# Reshaping a nanobody against RimM

The target was a protein from a Bacillota bacterium annotated as the 16S rRNA processing protein RimM, possibly just one domain of it. The site spanned a pair of helices and the neighboring strands, mixing greasy side chains with charged and polar ones. The binder was a 116-residue nanobody, with binding loops called CDR1, CDR2 and CDR3.

Target sequence: MEKITISRPVVWKAVVTDRLREELRQELKLAINRLEMEIQQLEFQSKRVLPELERQNLKRAVEMRQQIEEEKHKRRQALERLTQQMQDVDRLETGEEIARGTLDSWIEVSVGDDFSAKLYAEIVTKDDKVIELREGRPEA

Starting nanobody: EVQLVESGGGLVQAGGSLGLSCSASGLLFEIYAMGWYRQAPGKQREFVARIRSGGRTDYADTVKGRFTISRDNAKNTVYLQMNSLKPEDTAVYYCSSEVGGKVVYWGQGTLVTVSS

Predicted structure:
Amino acid sequence: MEKITISRPVVWKAVVTDRLREELRQELKLAINRLEMEIQQLEFQSKRVLPELERQNLKRAVEMRQQIEEEKHKRRQALERLTQQMQDVDRLETGEEIARGTLDSWIEVSVGDDFSAKLYAEIVTKDDKVIELREGRPEA
Amino acid sequence: EVQLVESGGGLVQAGGSLGLSCSASGLLFEIYAMGWYRQAPGKQREFVARIRSGGRTDYADTVKGRFTISRDNAKNTVYLQMNSLKPEDTAVYYCSSEVGGKVVYWGQGTLVTVSS
């Protein structure tokens, strides 16, 4: 009797809890901090470089200042977006499932198996513990 | 900033099919339920379909069996496949993103016209 091993995706879903909301907020906070540091670095670079460049070549100094301000503006816009999303995380409903990603899995297929049921699976976690394993596509 | 941009609207004859898509940017797409609403001239905006992050779908009774909503989280895109279109499906279709039972972002809309 022979079996064949094939790969299939497994959808990872996490149940929304206070802990998950806090983890999502921390991820957003790290991204915010990184953007704030990048803005600070742009400001230090401009203070170091622009005064000397203005003395040497005013046209080029104006162009560089504009480029630096554009880069700072992009990052400030991203900061506003991330800050709003921290508020949206607070609105997630406890007990709801959110898709966090897809994992690869390996399954054995034998003659007589319900093939369509084996091609889809889900792992549901709550606070990093697996609480449910599902096979077969959920109701559409 | 958050943007939801619809595409795929147009003119189609009754009985025909049309696929809409909505590209989302500026948001953590996977935490939102995504949806479609529509508004016909002189009428209130009405719910059409919703797909939650975990994949569960909801449909208005008037479109059940004819419309299918799906999402691709890797592309930050939600789709609405509309089949067996009727003149009463004529409306501006709006993409939505929702959290906590409320729509928090809206698209600008795409016009779908179904001729008899």

Residues are numbered sequentially along each chain, without an antibody numbering scheme. Every complex here was modeled, and every outcome is a prediction rather than a measurement. Each step was built on the best design so far and compared with it.

## Step 1: E30I and I31S

In CDR1, E30 only grazed target I98 and A99, while I31 nestled against target D88, V89 and L92. Replacing both was predicted to weaken binding severely, and the variant could not be placed reliably on the target. Serine's inability to fill isoleucine's greasy spot is a plausible cause, though I30 may have contributed.

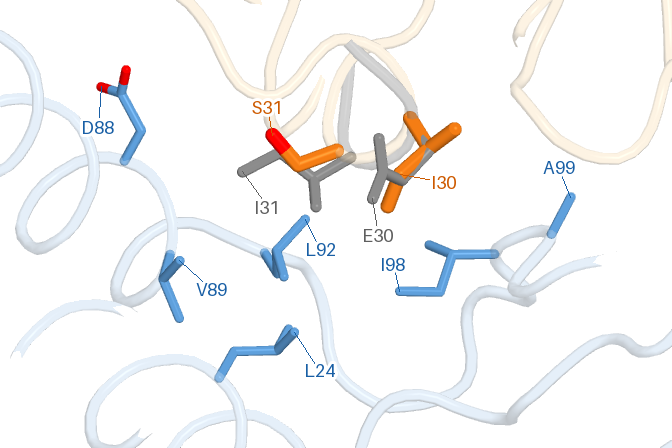
E30I and I31S (old side chains gray, new ones orange) laid onto the earlier pose, with target residues including V89, L92 and I98 in blue. Here and below, any dashes link polar atoms that lie close in one sampled model; the text follows the consensus of the predictions, so the two can differ.

## Step 2: G26N

G26 in CDR1 had no side chain and touched the target through a backbone hydrogen bond to Q85. With asparagine there, the nanobody was predicted to bind more tightly. N26 kept that bond and also leaned on target R81, probably gaining surface that glycine could not cover. This became the best design so far.

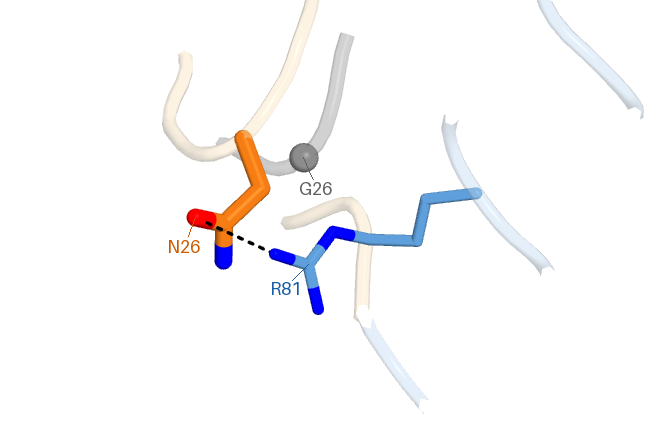
G26N beside target R81.

## Step 3: G101S and Y105L

These CDR3 residues sat at the margin, G101 brushing target E93 and Y105 brushing Q84, Q85 and D88. Predicted binding was about the same, so neither replacement was kept. S101 stayed marginal and L105 made no lasting contact.

Elsewhere, binder L27 gained contact with target L82 and a backbone hydrogen bond to Q85, while N26 and binder L28 lost their holds and K102 approached the like-charged target R91. Gains and losses may have canceled.

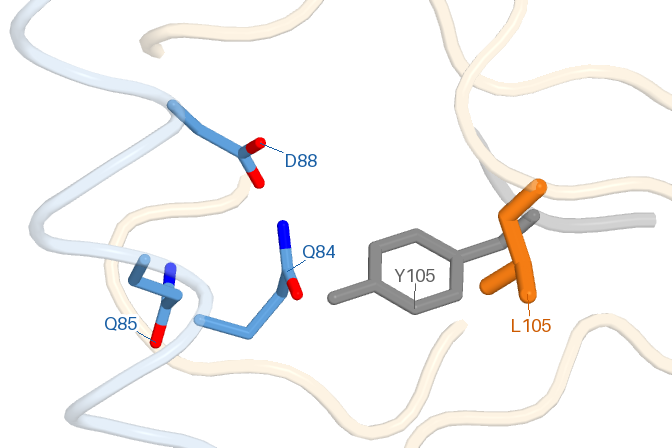
Y105L near target Q84, Q85 and D88.

## Step 4: L28R and S53F

Binder L28 made a backbone hydrogen bond to target Q85. S53, in CDR2, rested on target I98 and hydrogen-bonded to the backbone of A99. The variant came out far behind in the prediction, with no dependable binding position. Phenylalanine lacks serine's hydroxyl, and arginine brought charge toward a greasy patch, so either could have been responsible.

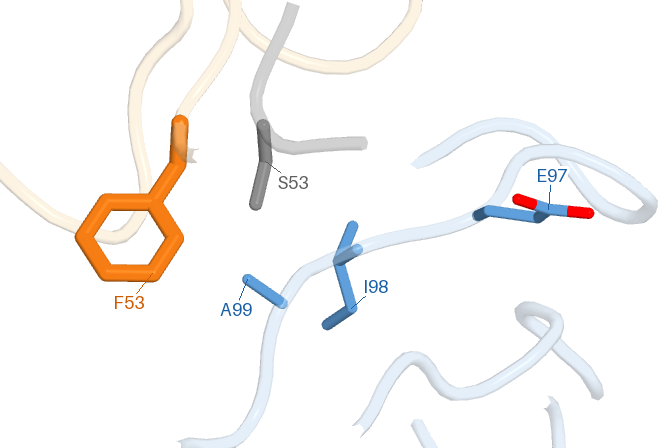
S53F beside target E97, I98 and A99.

## Step 5: N26D and E30V

N26 lay against target R81 and bonded to Q85 through its backbone, while E30 skimmed I98 and A99. Together, the replacements were predicted to boost binding, and both were carried forward.

D26 now rested on Q85 and V30 on A99. Binder L27, L28 and Y105 also picked up target L82, L24 and Q84, respectively. An acid near R81 and a small nonpolar group near A99 both make chemical sense, but their contributions could not be separated.

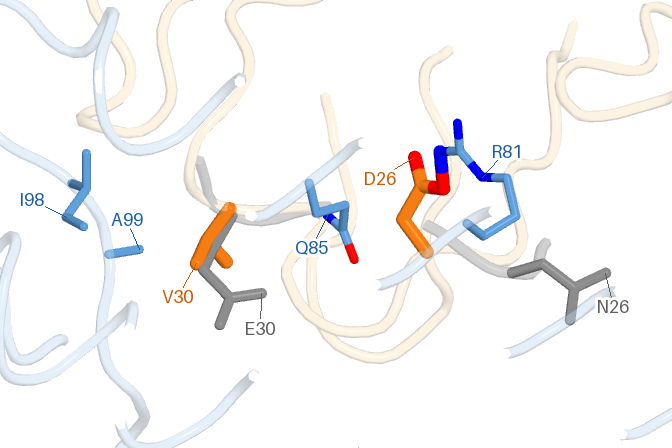
N26D and E30V with target R81, Q85, I98 and A99.

## Step 6: S53R and V99K

S53 held target I98 and the A99 backbone, and V99 in CDR3 sat against target D88, R91 and L92. Predicted binding was much weaker, and no convincing complex emerged. Both compact residues had become long, positive ones, which may have crowded the interface or, for K99, repelled R91.

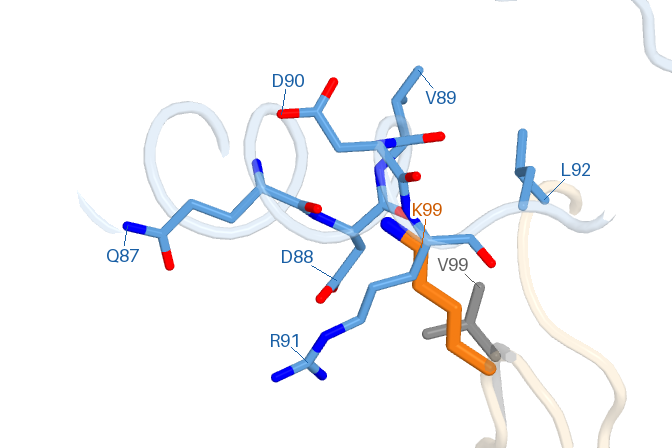
V99K laid onto the earlier pose, near target D88, R91 and L92.

## Step 7: L28E

Binder L28 by now touched the target's own L24 and L28, besides its backbone bond to Q85. This single replacement was predicted to diminish binding sharply.

E28 still reached target L28 and Q85 but lost L24, while binder D26 and V30 slipped off their partners. The backbone bond survived, which points to the side chain: a carboxylate probably pays heavily for giving up water to sit among leucines.

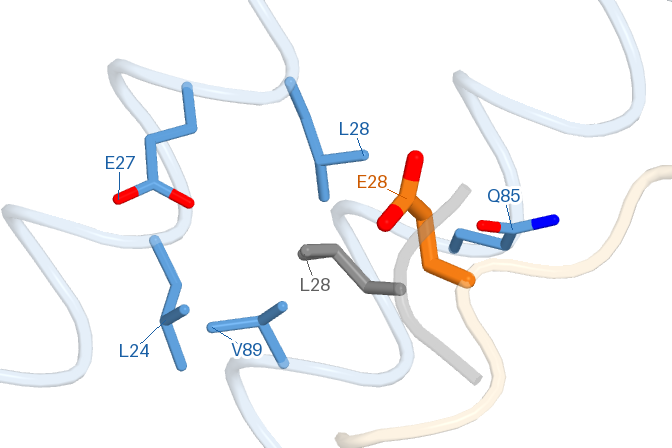
L28E among target L24, E27, L28, Q85 and V89.

## Step 8: I31M and S53Y

I31 lay against target D88, V89 and L92, and S53 against I98 and A99. This pair came out far behind in the prediction and left the binding position uncertain. Methionine preserves greasiness but changes shape, while tyrosine may simply be too large for serine's place beside the strand.

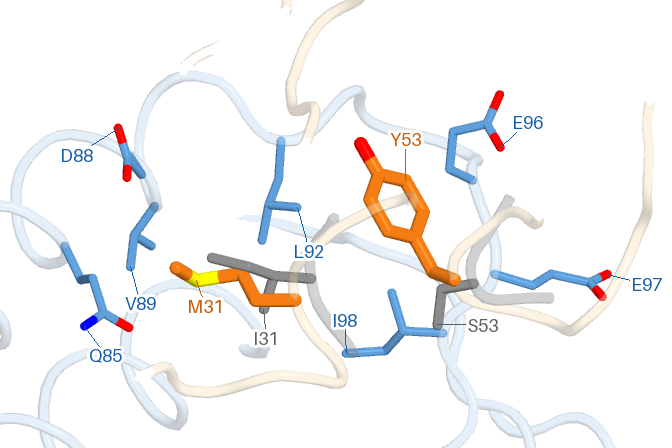
I31M and S53Y near target D88, V89, L92 and I98.

## Step 9: L27S and L28F

Binder L27 touched target L28 and L82, binder L28 touched target L24 and L28, and each bonded to Q85 through its backbone. The variant was predicted to bind more weakly.

F28 kept the leucine contacts and added target V89, but S27 came away, and both backbone bonds disappeared. D26 traded its close fit against Q85 for a hydrogen bond, and V30 left A99. The larger ring apparently could not compensate, or itself displaced the loop.

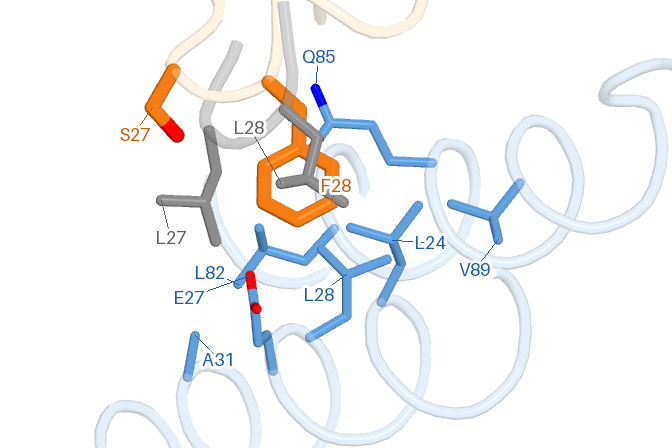
L27S and L28F facing target L24, L28, L82 and V89.

## Step 10: V30L and Y32I

V30 touched target A99, while Y32 in CDR1 both lay against and hydrogen-bonded to target Q85 and D88. The replacements were predicted to weaken binding greatly, and the model found no trustworthy placement. Isoleucine offers neither tyrosine's ring nor its hydroxyl, a likely cost, although V30L was not tested alone.

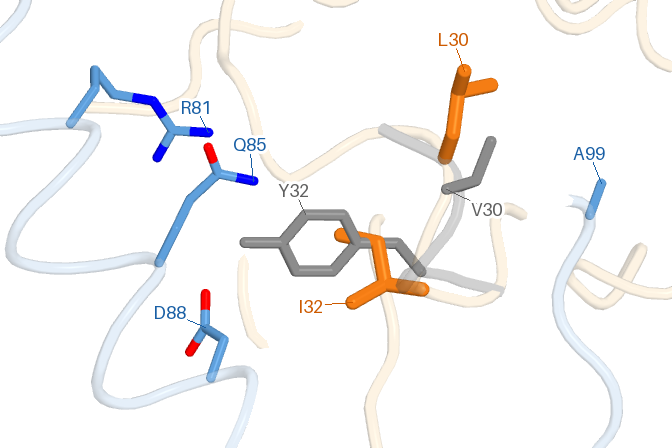
V30L and Y32I laid onto the earlier pose, near target Q85, D88 and A99.

## Step 11: K102R and Y105N

In CDR3, K102 had no persistent target contact, whereas Y105 touched target Q84 and hydrogen-bonded to D88. The pair was predicted to strengthen binding and became the best design so far. Neither R102 nor N105 held on to the target, so the contacts did not explain the gain.

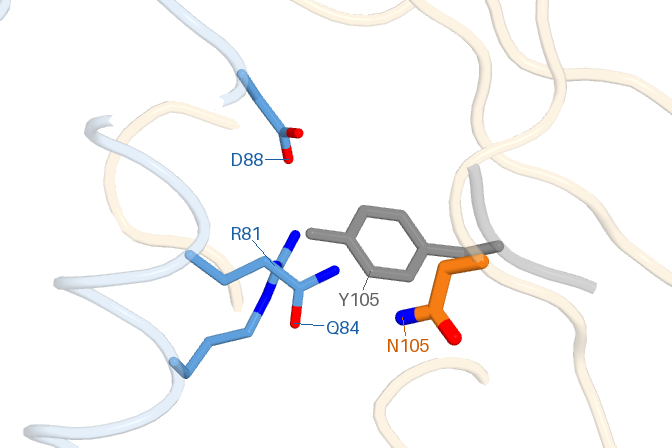
Y105N near target R81, Q84 and D88.

## Step 12: L28I and V99L

Binder L28 sat on target L24 and L28 with its backbone bonded to Q85, and V99 met D88, R91 and L92. The variant fell far behind in the prediction, without a reliable docking position. Both replacements preserved nonpolar character, suggesting that branching or length mattered at one or both positions.

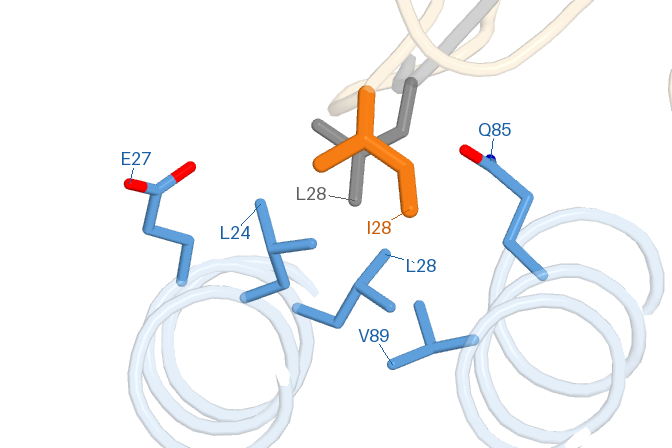
L28I near target L24, L28, Q85 and V89.

## Step 13: L27N and R52K

Binder L27 touched target L82 and made a backbone bond to Q85. R52 in CDR2, originally salt-bridged to target E96, now only brushed it. Binding was predicted to weaken.

N27 kept both contacts, but K52 drifted clear and binder L28 lost its backbone bond to Q85. A polar amide may be a poorer neighbor for L82, though the shorter lysine could share the blame.

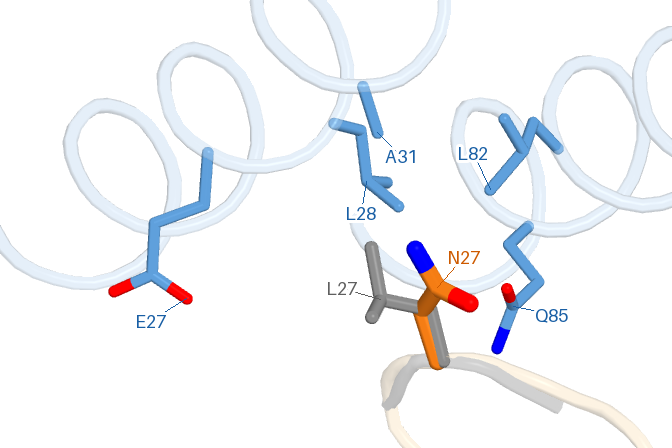
L27N near target L28, A31, L82 and Q85.

## Step 14: T57N

T57 in CDR2 made only glancing contact with target A140. Asparagine left predicted binding essentially unchanged and was not kept. N57 was just as peripheral, and a new backbone-to-backbone hydrogen bond between binder G54 and target E97 brought no evident benefit.

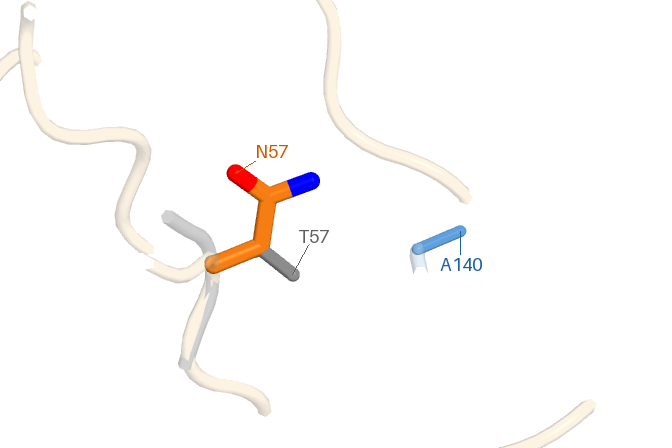
T57N beside target A140.

## Step 15: I31F and V104R

I31 was seated against target D88, V89 and L92, while V104 in CDR3 skirted D88 and R91. This design was predicted to bind much more weakly.

F31 lost V89. R104 formed a salt bridge with D88 but came close to the positive R91. Binder G54 and R56 gained bonds to target E97 and E96, yet D26 and L27 let go of Q85, and binder L28 left target L24. The new polar contacts apparently could not offset a loosened CDR1.

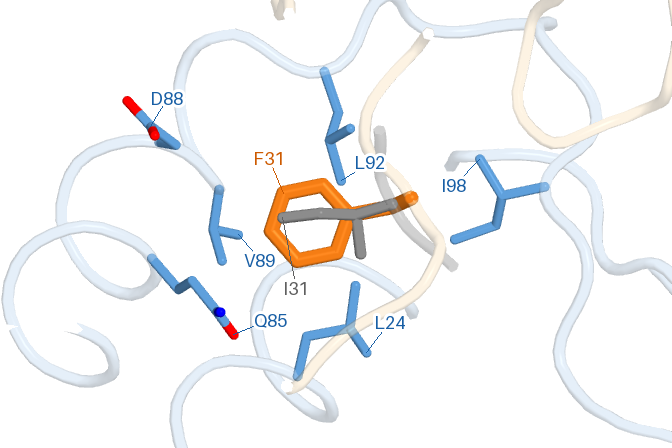
I31F near target D88, V89 and L92.

## Step 16: V104P

V104 had only slight contact with target D88 and R91. Proline there came out behind in the prediction. P104 had no stable contact, although binder R102 settled against R91. So little direct contact was at stake that proline's rigid backbone, with no amide hydrogen, may have mattered by disturbing CDR3.

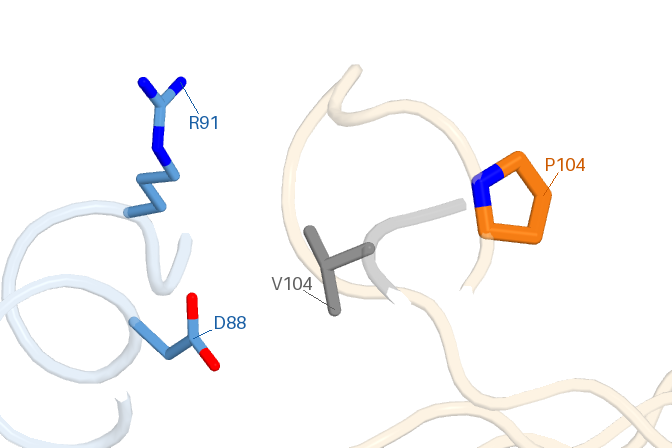
V104P near target D88 and R91.

## Step 17: L28S and V99L

Binder L28 covered target L24 and L28 and bonded to Q85, while V99 adjoined D88, R91 and L92. The combination was predicted to diminish binding drastically, and its placement was unresolved. Serine would leave the leucine patch largely uncovered, but V99L also appeared in step 12 and could explain both results.

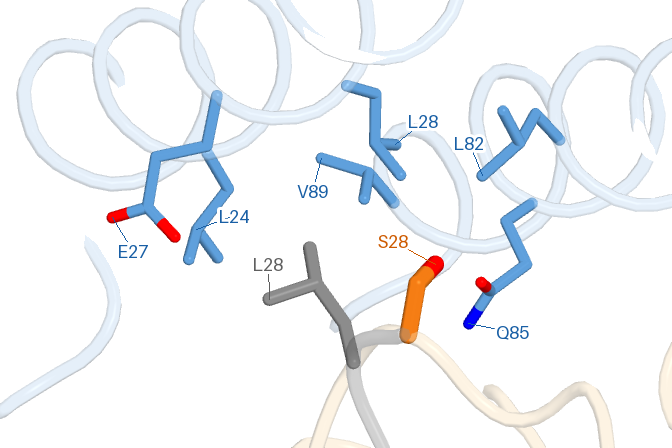
L28S laid onto the earlier pose, near target L24, L28 and Q85.

## The resulting design

The best design overall came from step 11 and carried G26D, E30V, K102R and Y105N. It was predicted to bind much more tightly than the starting nanobody, with moderate confidence in the modeled interface.

Final nanobody: EVQLVESGGGLVQAGGSLGLSCSASDLLFVIYAMGWYRQAPGKQREFVARIRSGGRTDYADTVKGRFTISRDNAKNTVYLQMNSLKPEDTAVYYCSSEVGGRVVNWGQGTLVTVSS

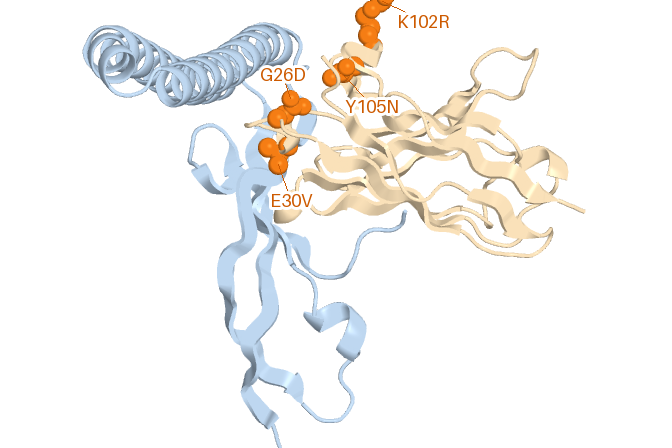
The final complex, with the target pale blue, the binder pale orange and side chains that differ from the start as orange spheres.

## What this target wants

The predictions favored a CDR1 fitted closely to the helices. Binder L27 and L28 covered target L82, L24 and L28, with their backbones bonded to Q85. I31 sat against V89 and L92, and Y32 supplied a ring and hydrogen bonds at Q85 and D88. Position 26 benefited from a small polar side chain: in the final model, D26 formed a salt bridge with target R81, which framework Q3 also touched. Valine was accepted at position 30.

Beyond CDR1, the favored design kept a small serine at 53 to bond with the target's A99 backbone, G54 with its backbone bonded to target K13, and a compact valine at 99 against D88, R91 and L92. Positions 57, 101, 102 and 105 appeared more tolerant.

The clearest things to avoid were an acid at binder position 28 and proline at 104, each tested alone. Bulky residues at 53 and replacements at 27, 31, 32 or 99 also fared poorly in the predictions, though always in pairs. Overall, the models favored preserving the shape of the greasy contacts and the hydrogen bonds to Q85, with changes confined to the rim.